# A nanobody on the strands and loops of a cupin

The surface this nanobody covers belongs to a cupin domain-containing protein from Alphaproteobacteria. Its strands present a cluster of aromatic and other nonpolar side chains, while the surrounding loops offer charged residues and backbone hydrogen-bonding partners.

The target sequence: MTDWLKSLSYFRDNLGADGKPFFMGMAHGSMTVELYKPVGRDLQMPHAQDELYIVIAGSGTFSKAGELRPFAPGDVIFVEAGLEHRFESFSEDFETWVIFWGPKGGEPA

The starting nanobody, 113 residues long: QVQLQESGGGLVQPGGSLRLSCAASGTISSFHEIGWYRQAPGKERELVASILYNDDTNYAESVEGRFTISRDNVKNTLYLQMNSLKPEDTAMYYCRDHWGSSWGQGTQVTVSS

Every structure and binding outcome here is a computational prediction, with no measurement behind it. Numbering runs sequentially along each chain, without an antibody scheme. Each variant makes replacements in the parent sequence, meaning the best binder so far.

## CDR1 and the target loop around Lys20

Does p.Gly26Val give the binder better affinity than the starting sequence has? Yes, predicted affinity is better, and Val26 joins the parent sequence. Glycine only grazes target Asp18, whereas valine rests against both Asp18 and Lys20. The added packing seems to outweigh a lost hydrogen bond between the binder's Thr27 backbone and that lysine.

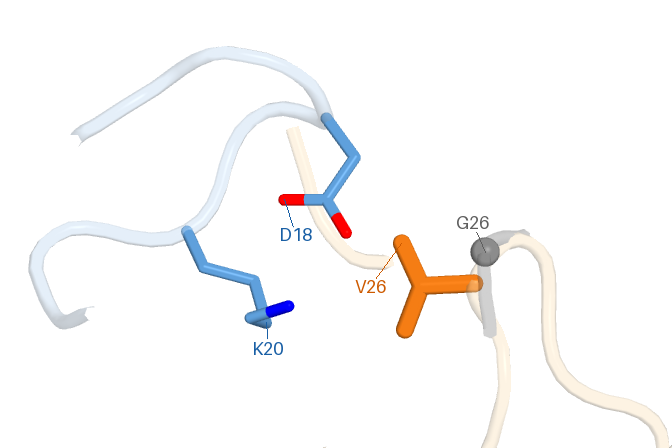
Here p.Gly26Val appears beside target Asp18 and Lys20, with the old side chain gray, the new one orange and target residues blue. The close-ups each come from a single predicted structure, whose polar contacts are dashed; the text counts only contacts that most of the models share.

Is binding tighter, looser or the same with p.Ser30Arg? Looser, by prediction, so Ser30 stays. Serine hydrogen-bonds to target Lys20, while arginine merely brushes target Phe23 and Met24. A short hydroxyl probably suits the lysine better than a second positive charge does.

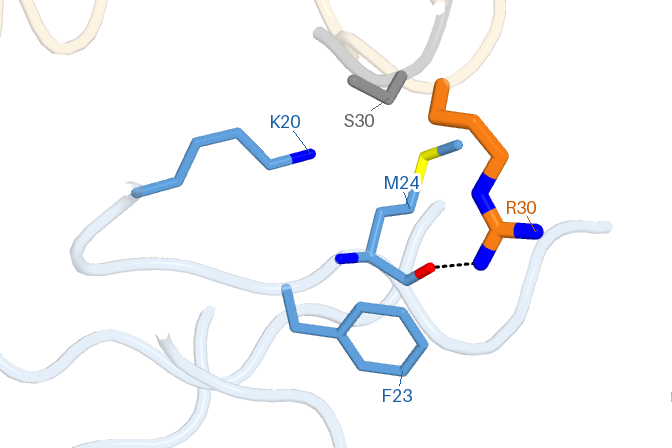
The p.Ser30Arg replacement is shown with target Lys20, Phe23 and Met24.

What's the verdict on p.Phe31Lys? Unfavourable, with far weaker predicted binding, and Phe31 is kept. Its ring lies against target Phe22, an aromatic pairing that lysine cannot reproduce. The variant cannot be placed reliably on the target, so the lysine's contacts are unknown.

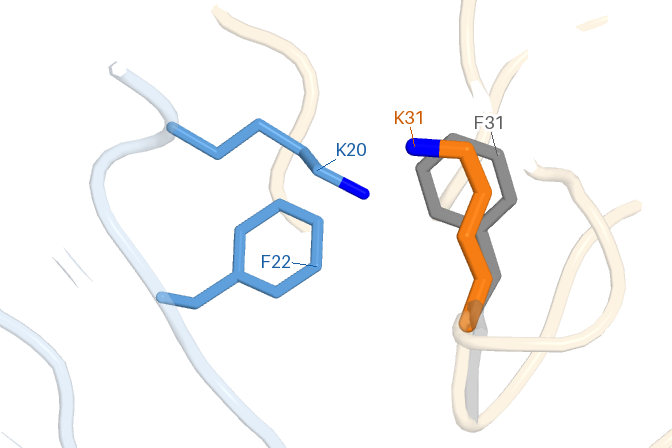
Target Lys20 and Phe22 are drawn beside p.Phe31Lys.

Does combining p.Ser30Arg with p.Glu33Lys compromise recognition of the target? Yes, modelled recognition suffers severely, and both are dropped. In the parent sequence, Ser30 bonds to target Lys20, while Glu33 touches target His47 and hydrogen-bonds to the Ala48 backbone. No dependable complex emerges for the variant. Since p.Ser30Arg alone costs less, the charge reversal probably adds damage.

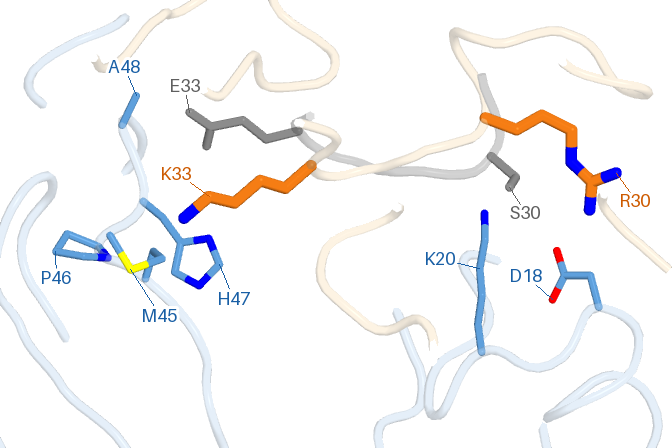
The pair p.Ser30Arg and p.Glu33Lys appears with target residues including Lys20, His47 and Ala48.

## Around target Phe22 and Gln49

Does p.Ser101Val, in CDR3, give better affinity than the parent sequence has? No, predicted affinity is about equal, and Ser101 remains. Valine turns a glancing contact with target Pro21 and Phe22 into real packing, but the contacts do not explain why this brings no gain.

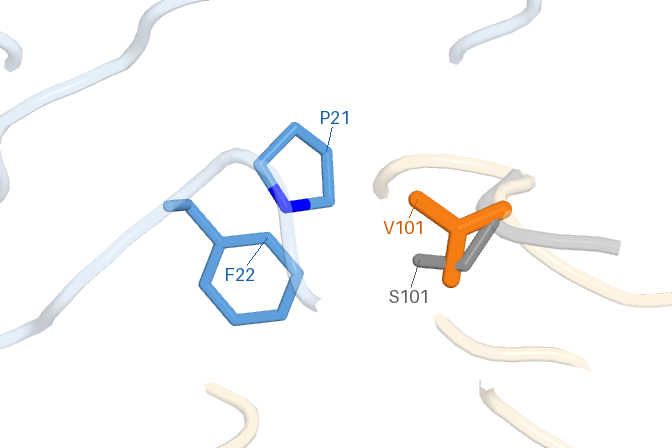
This view shows p.Ser101Val with target Pro21 and Phe22.

Tighter, looser or the same with p.Phe31Gly? Looser, as computed, so phenylalanine stays. Glycine only skims target Phe22, Met24 and Glu34. Binder His32 also loses its hydrogen bonds to target Thr32 and Gln49, although its backbone gains one to Glu34. Together with the lysine result, this suggests that the ring both packs and helps position CDR1.

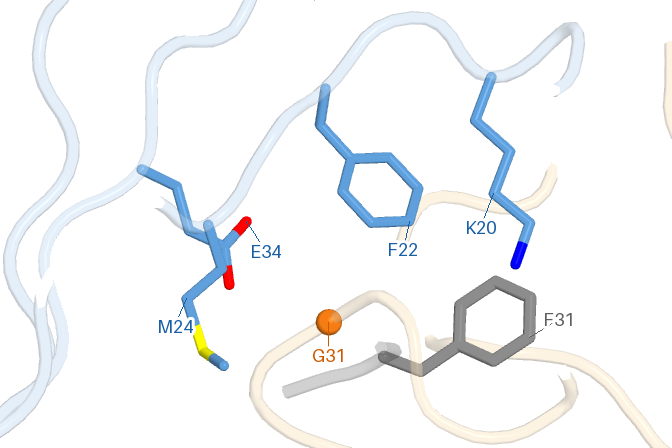
Target Phe22, Met24 and Glu34 are among the residues shown with p.Phe31Gly.

What's the verdict on p.Leu52Thr, in CDR2? Neutral: predicted binding is essentially unchanged, and the parent sequence stands. Leucine leans on target Gln49, which the smaller threonine scarcely reaches. That leucine contact apparently contributes little.

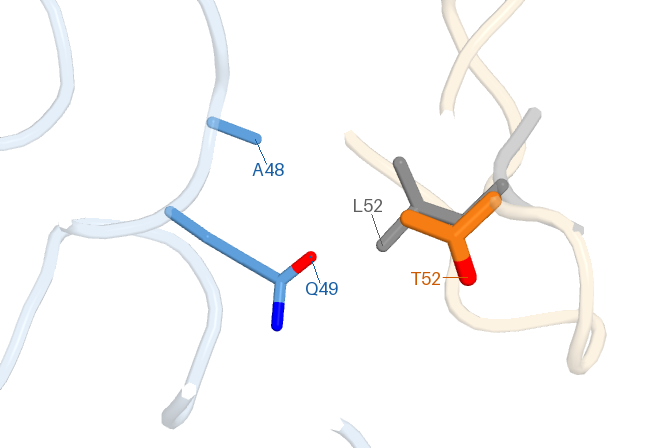
The p.Leu52Thr replacement sits beside target Ala48 and Gln49.

## CDR3 and the aromatic strands

Do p.Val26Gly, p.Asp56Asn and p.His98Lys together compromise recognition? Yes, predicted recognition is far poorer, and none is kept. Glycine gives up valine's packing against target Asp18 and Lys20, while binder position 56 has no lasting contact either way. Like histidine, Lys98 touches target Phe100 and pairs its backbone with target Met45. Losing valine probably hurts, and a charge beside the aromatic patch may too, but their shares cannot be separated.

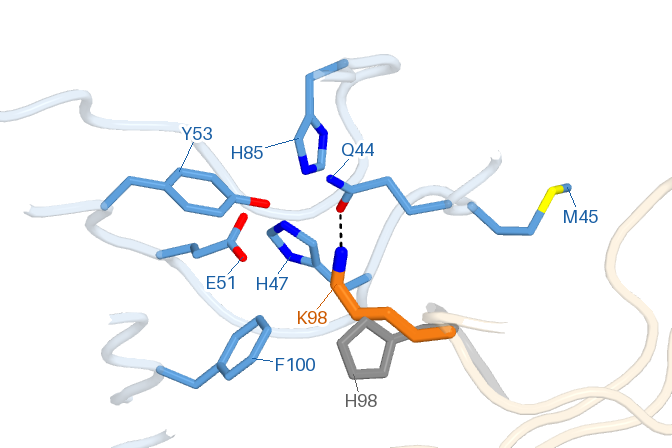
Here p.His98Lys is drawn with target residues including Met45, His47 and Phe100.

Does pairing p.Leu52Phe with p.Trp99Tyr give better affinity? Yes, expected affinity is better, and both enter the parent sequence. Phe52 keeps the contact with target Gln49 and adds Lys104. Tyr99 loses tryptophan's reach to target Tyr53 and Phe100, but retains Phe22, Tyr36, Gln44, Val98 and a hydrogen bond to Glu34. Its backbone now bonds to that of target Gln44, while binder Glu33 and His98 lose their bonds to the target backbone. Either replacement could be responsible for the gain.

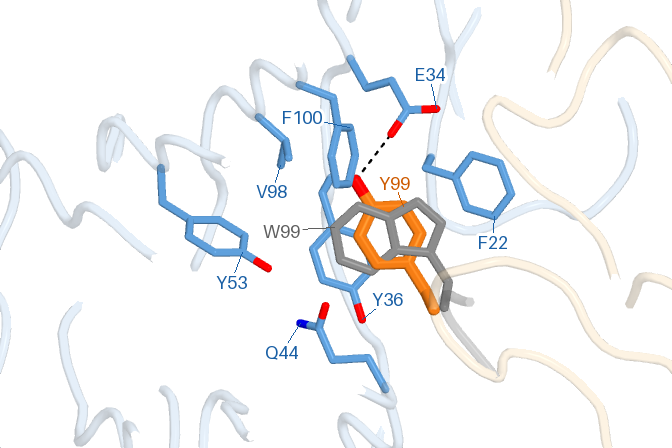
The view of p.Trp99Tyr includes target Phe22, Glu34, Tyr36 and Gln44.

Is binding tighter, looser or the same after p.Tyr99Phe? Tighter in the prediction, so Phe99 is carried forward. The hydrogen bonds to target Glu34 and Gln44 disappear, yet the ring still nestles against Phe22, Tyr36, Gln44 and Val98. In such nonpolar surroundings, stripping water from a hydroxyl may cost more than its hydrogen bond repays.

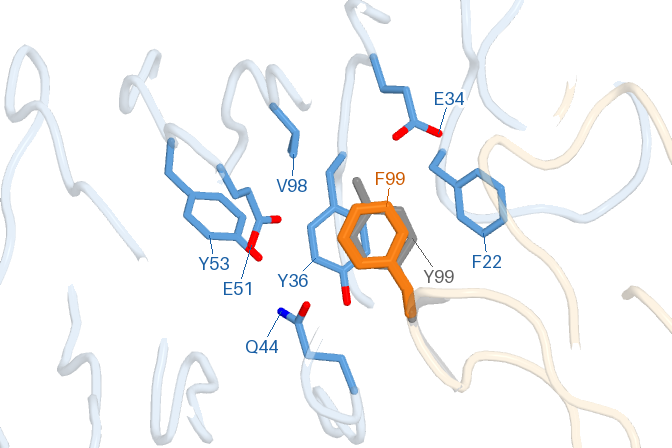
Target Phe22, Glu34, Tyr36 and Val98 are among those drawn around p.Tyr99Phe.

What's the verdict on p.Phe99Ser? Unfavourable, with weaker computed binding, so Phe99 stays. Serine keeps target Phe22 but loses Tyr36, Gln44 and Val98. New contacts elsewhere, such as binder His98 against target His47, apparently cannot make up for the missing ring.

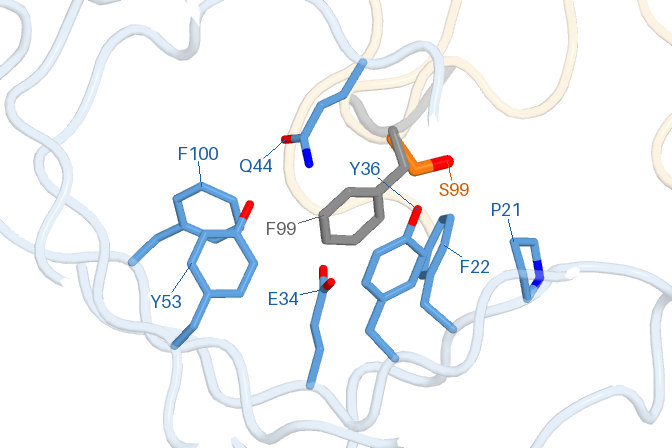
Here p.Phe99Ser appears with target residues including Phe22, Tyr36 and Gln44.

## The flanking loops and the Met24 patch

Does p.Val26Glu compromise recognition? Yes, modelled recognition is poorer, and valine remains. Both side chains lie against target Asp18, so contact alone does not explain the difference. Repulsion between the two acidic groups is a plausible cause.

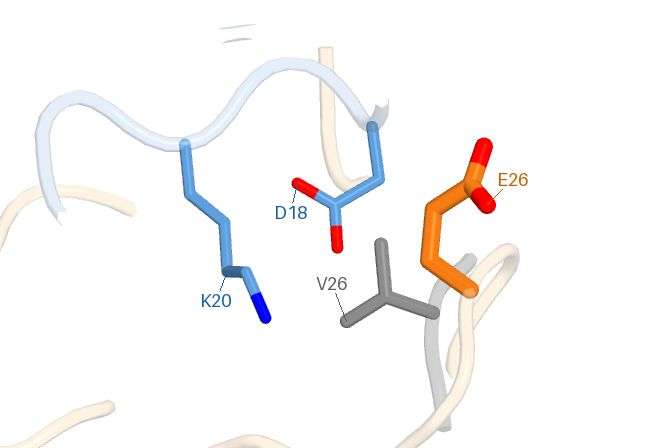
The p.Val26Glu replacement is shown next to target Asp18 and Lys20.

Do p.Tyr53Phe and p.Asn58Ala, both in CDR2, improve on the affinity of the parent sequence? No, predicted affinity is poorer, and neither is adopted. Phe53 still covers target Met24, Ala27 and Thr32, and adds Ser30. However, tyrosine's hydrogen bond to the target Gly29 backbone is gone, as is the one from binder Asn54. Ala58 keeps asparagine's contact with target Lys104, which gains a salt bridge to binder Asp56. The lost bonds may be the cause, though neither replacement is tested alone.

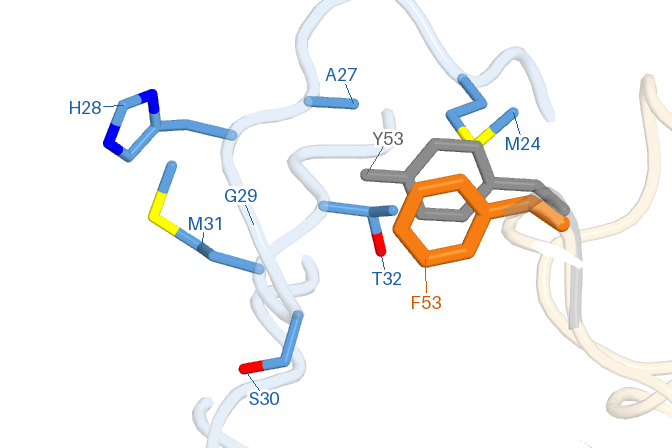
This view of p.Tyr53Phe includes target Met24, Ala27, Gly29 and Thr32.

Tighter, looser or the same with p.Tyr53Phe, p.Phe99Pro and p.Ser101Asp? Much looser, by prediction, and all are discarded. In the parent sequence, Tyr53 bonds to target Gly29, Phe99 fills the aromatic patch, and Ser101 touches target Pro21. The variant has no trustworthy bound arrangement to compare. Losing the ring at position 99 is a likely contributor, given the serine result.

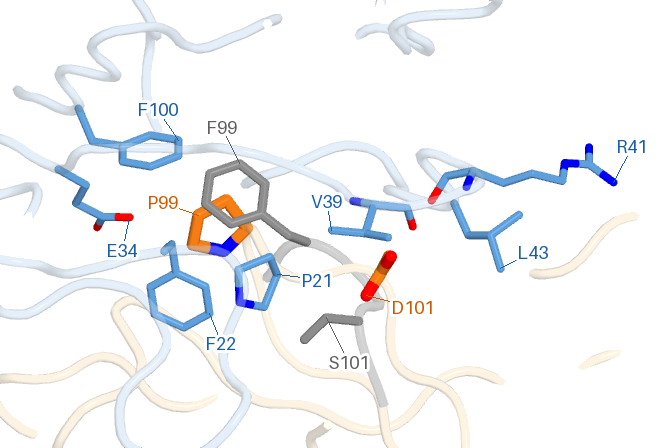
Both p.Phe99Pro and p.Ser101Asp are shown with target residues including Pro21, Phe22 and Leu43.

What's the verdict on p.Tyr53Asn, p.Arg96Tyr and p.Asp97Pro together? Favourable: predicted binding improves, and this variant becomes the parent sequence. Asn53 retains only target Met24 from tyrosine's contacts. Tyr96 preserves arginine's hydrogen bond to the target Leu43 backbone and adds packing against Met45. Pro97 gives up aspartate's contact with target Phe22.

Nearby, binder Phe99 now reaches target Tyr53 and Phe100, and binder Gly100 pairs its backbone with target Leu43. Proline may hold CDR3 in a shape that fits better, but no single replacement can be credited.

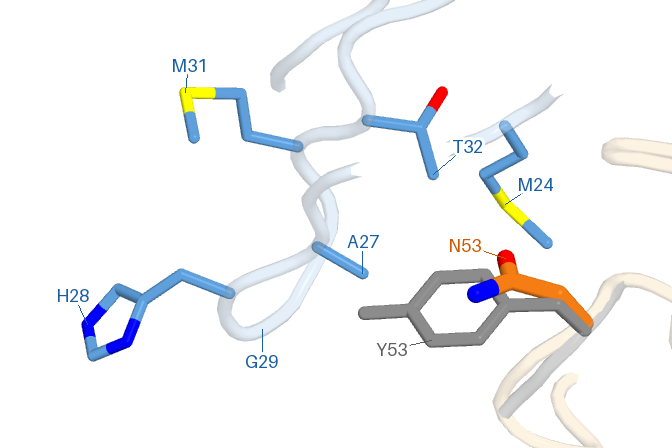
Target Met24, Ala27, Gly29 and Thr32 are among the residues beside p.Tyr53Asn.

Does p.Ser102Pro compromise recognition? Yes, predicted recognition falls sharply, so Ser102 stays. Serine only brushes target Leu43, and proline makes no persistent contact, a change too small to explain the result. Proline may instead distort the backbone at the base of CDR3.

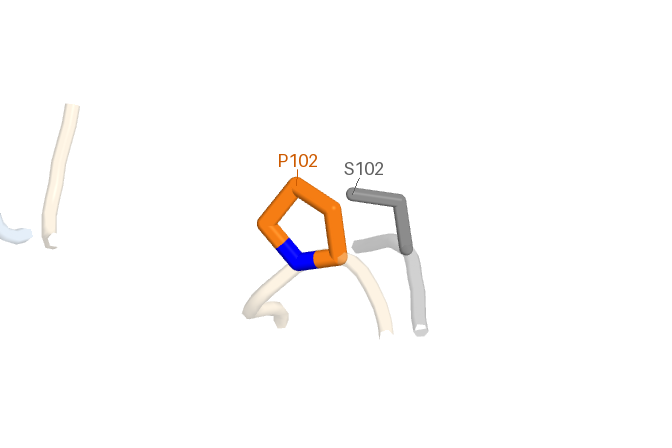
Here p.Ser102Pro appears alone, with no target residue near enough to draw.

## The whole interface

The best design overall is the variant that introduces p.Tyr53Asn, p.Arg96Tyr and p.Asp97Pro. Relative to the start, it also carries p.Gly26Val, p.Leu52Phe and p.Trp99Phe. Its predicted binding is far better than the starting nanobody's, and its interface is modelled with confidence.

Its sequence: QVQLQESGGGLVQPGGSLRLSCAASVTISSFHEIGWYRQAPGKERELVASIFNNDDTNYAESVEGRFTISRDNVKNTLYLQMNSLKPEDTAMYYCYPHFGSSWGQGTQVTVSS

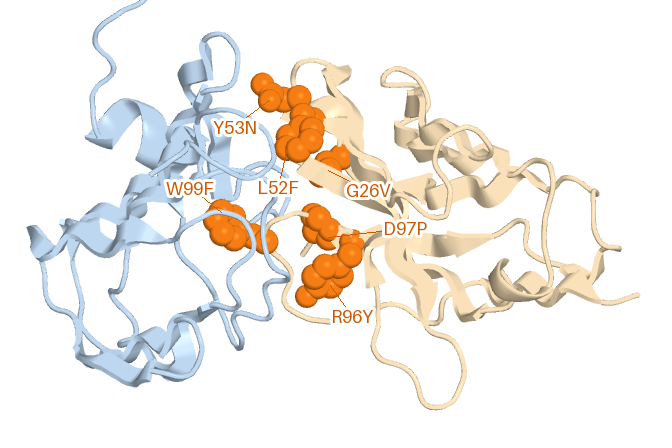
The final complex shows the target in pale blue and the binder in pale orange, with side chains that differ from the start as orange spheres.

The predictions favour an aromatic ring at binder position 99, with phenylalanine preferred to tyrosine, set among target Phe22, Tyr36, Tyr53, Val98 and Phe100. In CDR1 they favour another ring at 31 against target Phe22, a small hydrogen-bonding side chain at 30 for target Lys20, and a compact nonpolar one at 26. Binder Tyr96, Pro97 and Asn53 are supported only as a set, and Phe52 only alongside a change at 99.

The predictions argue against removing the rings at 31 or 99, placing an acid at 26, or putting arginine at 30 or proline at 102. Lysine at 33 or 98 and phenylalanine at 53 also look worth avoiding, although that evidence comes only from combined replacements.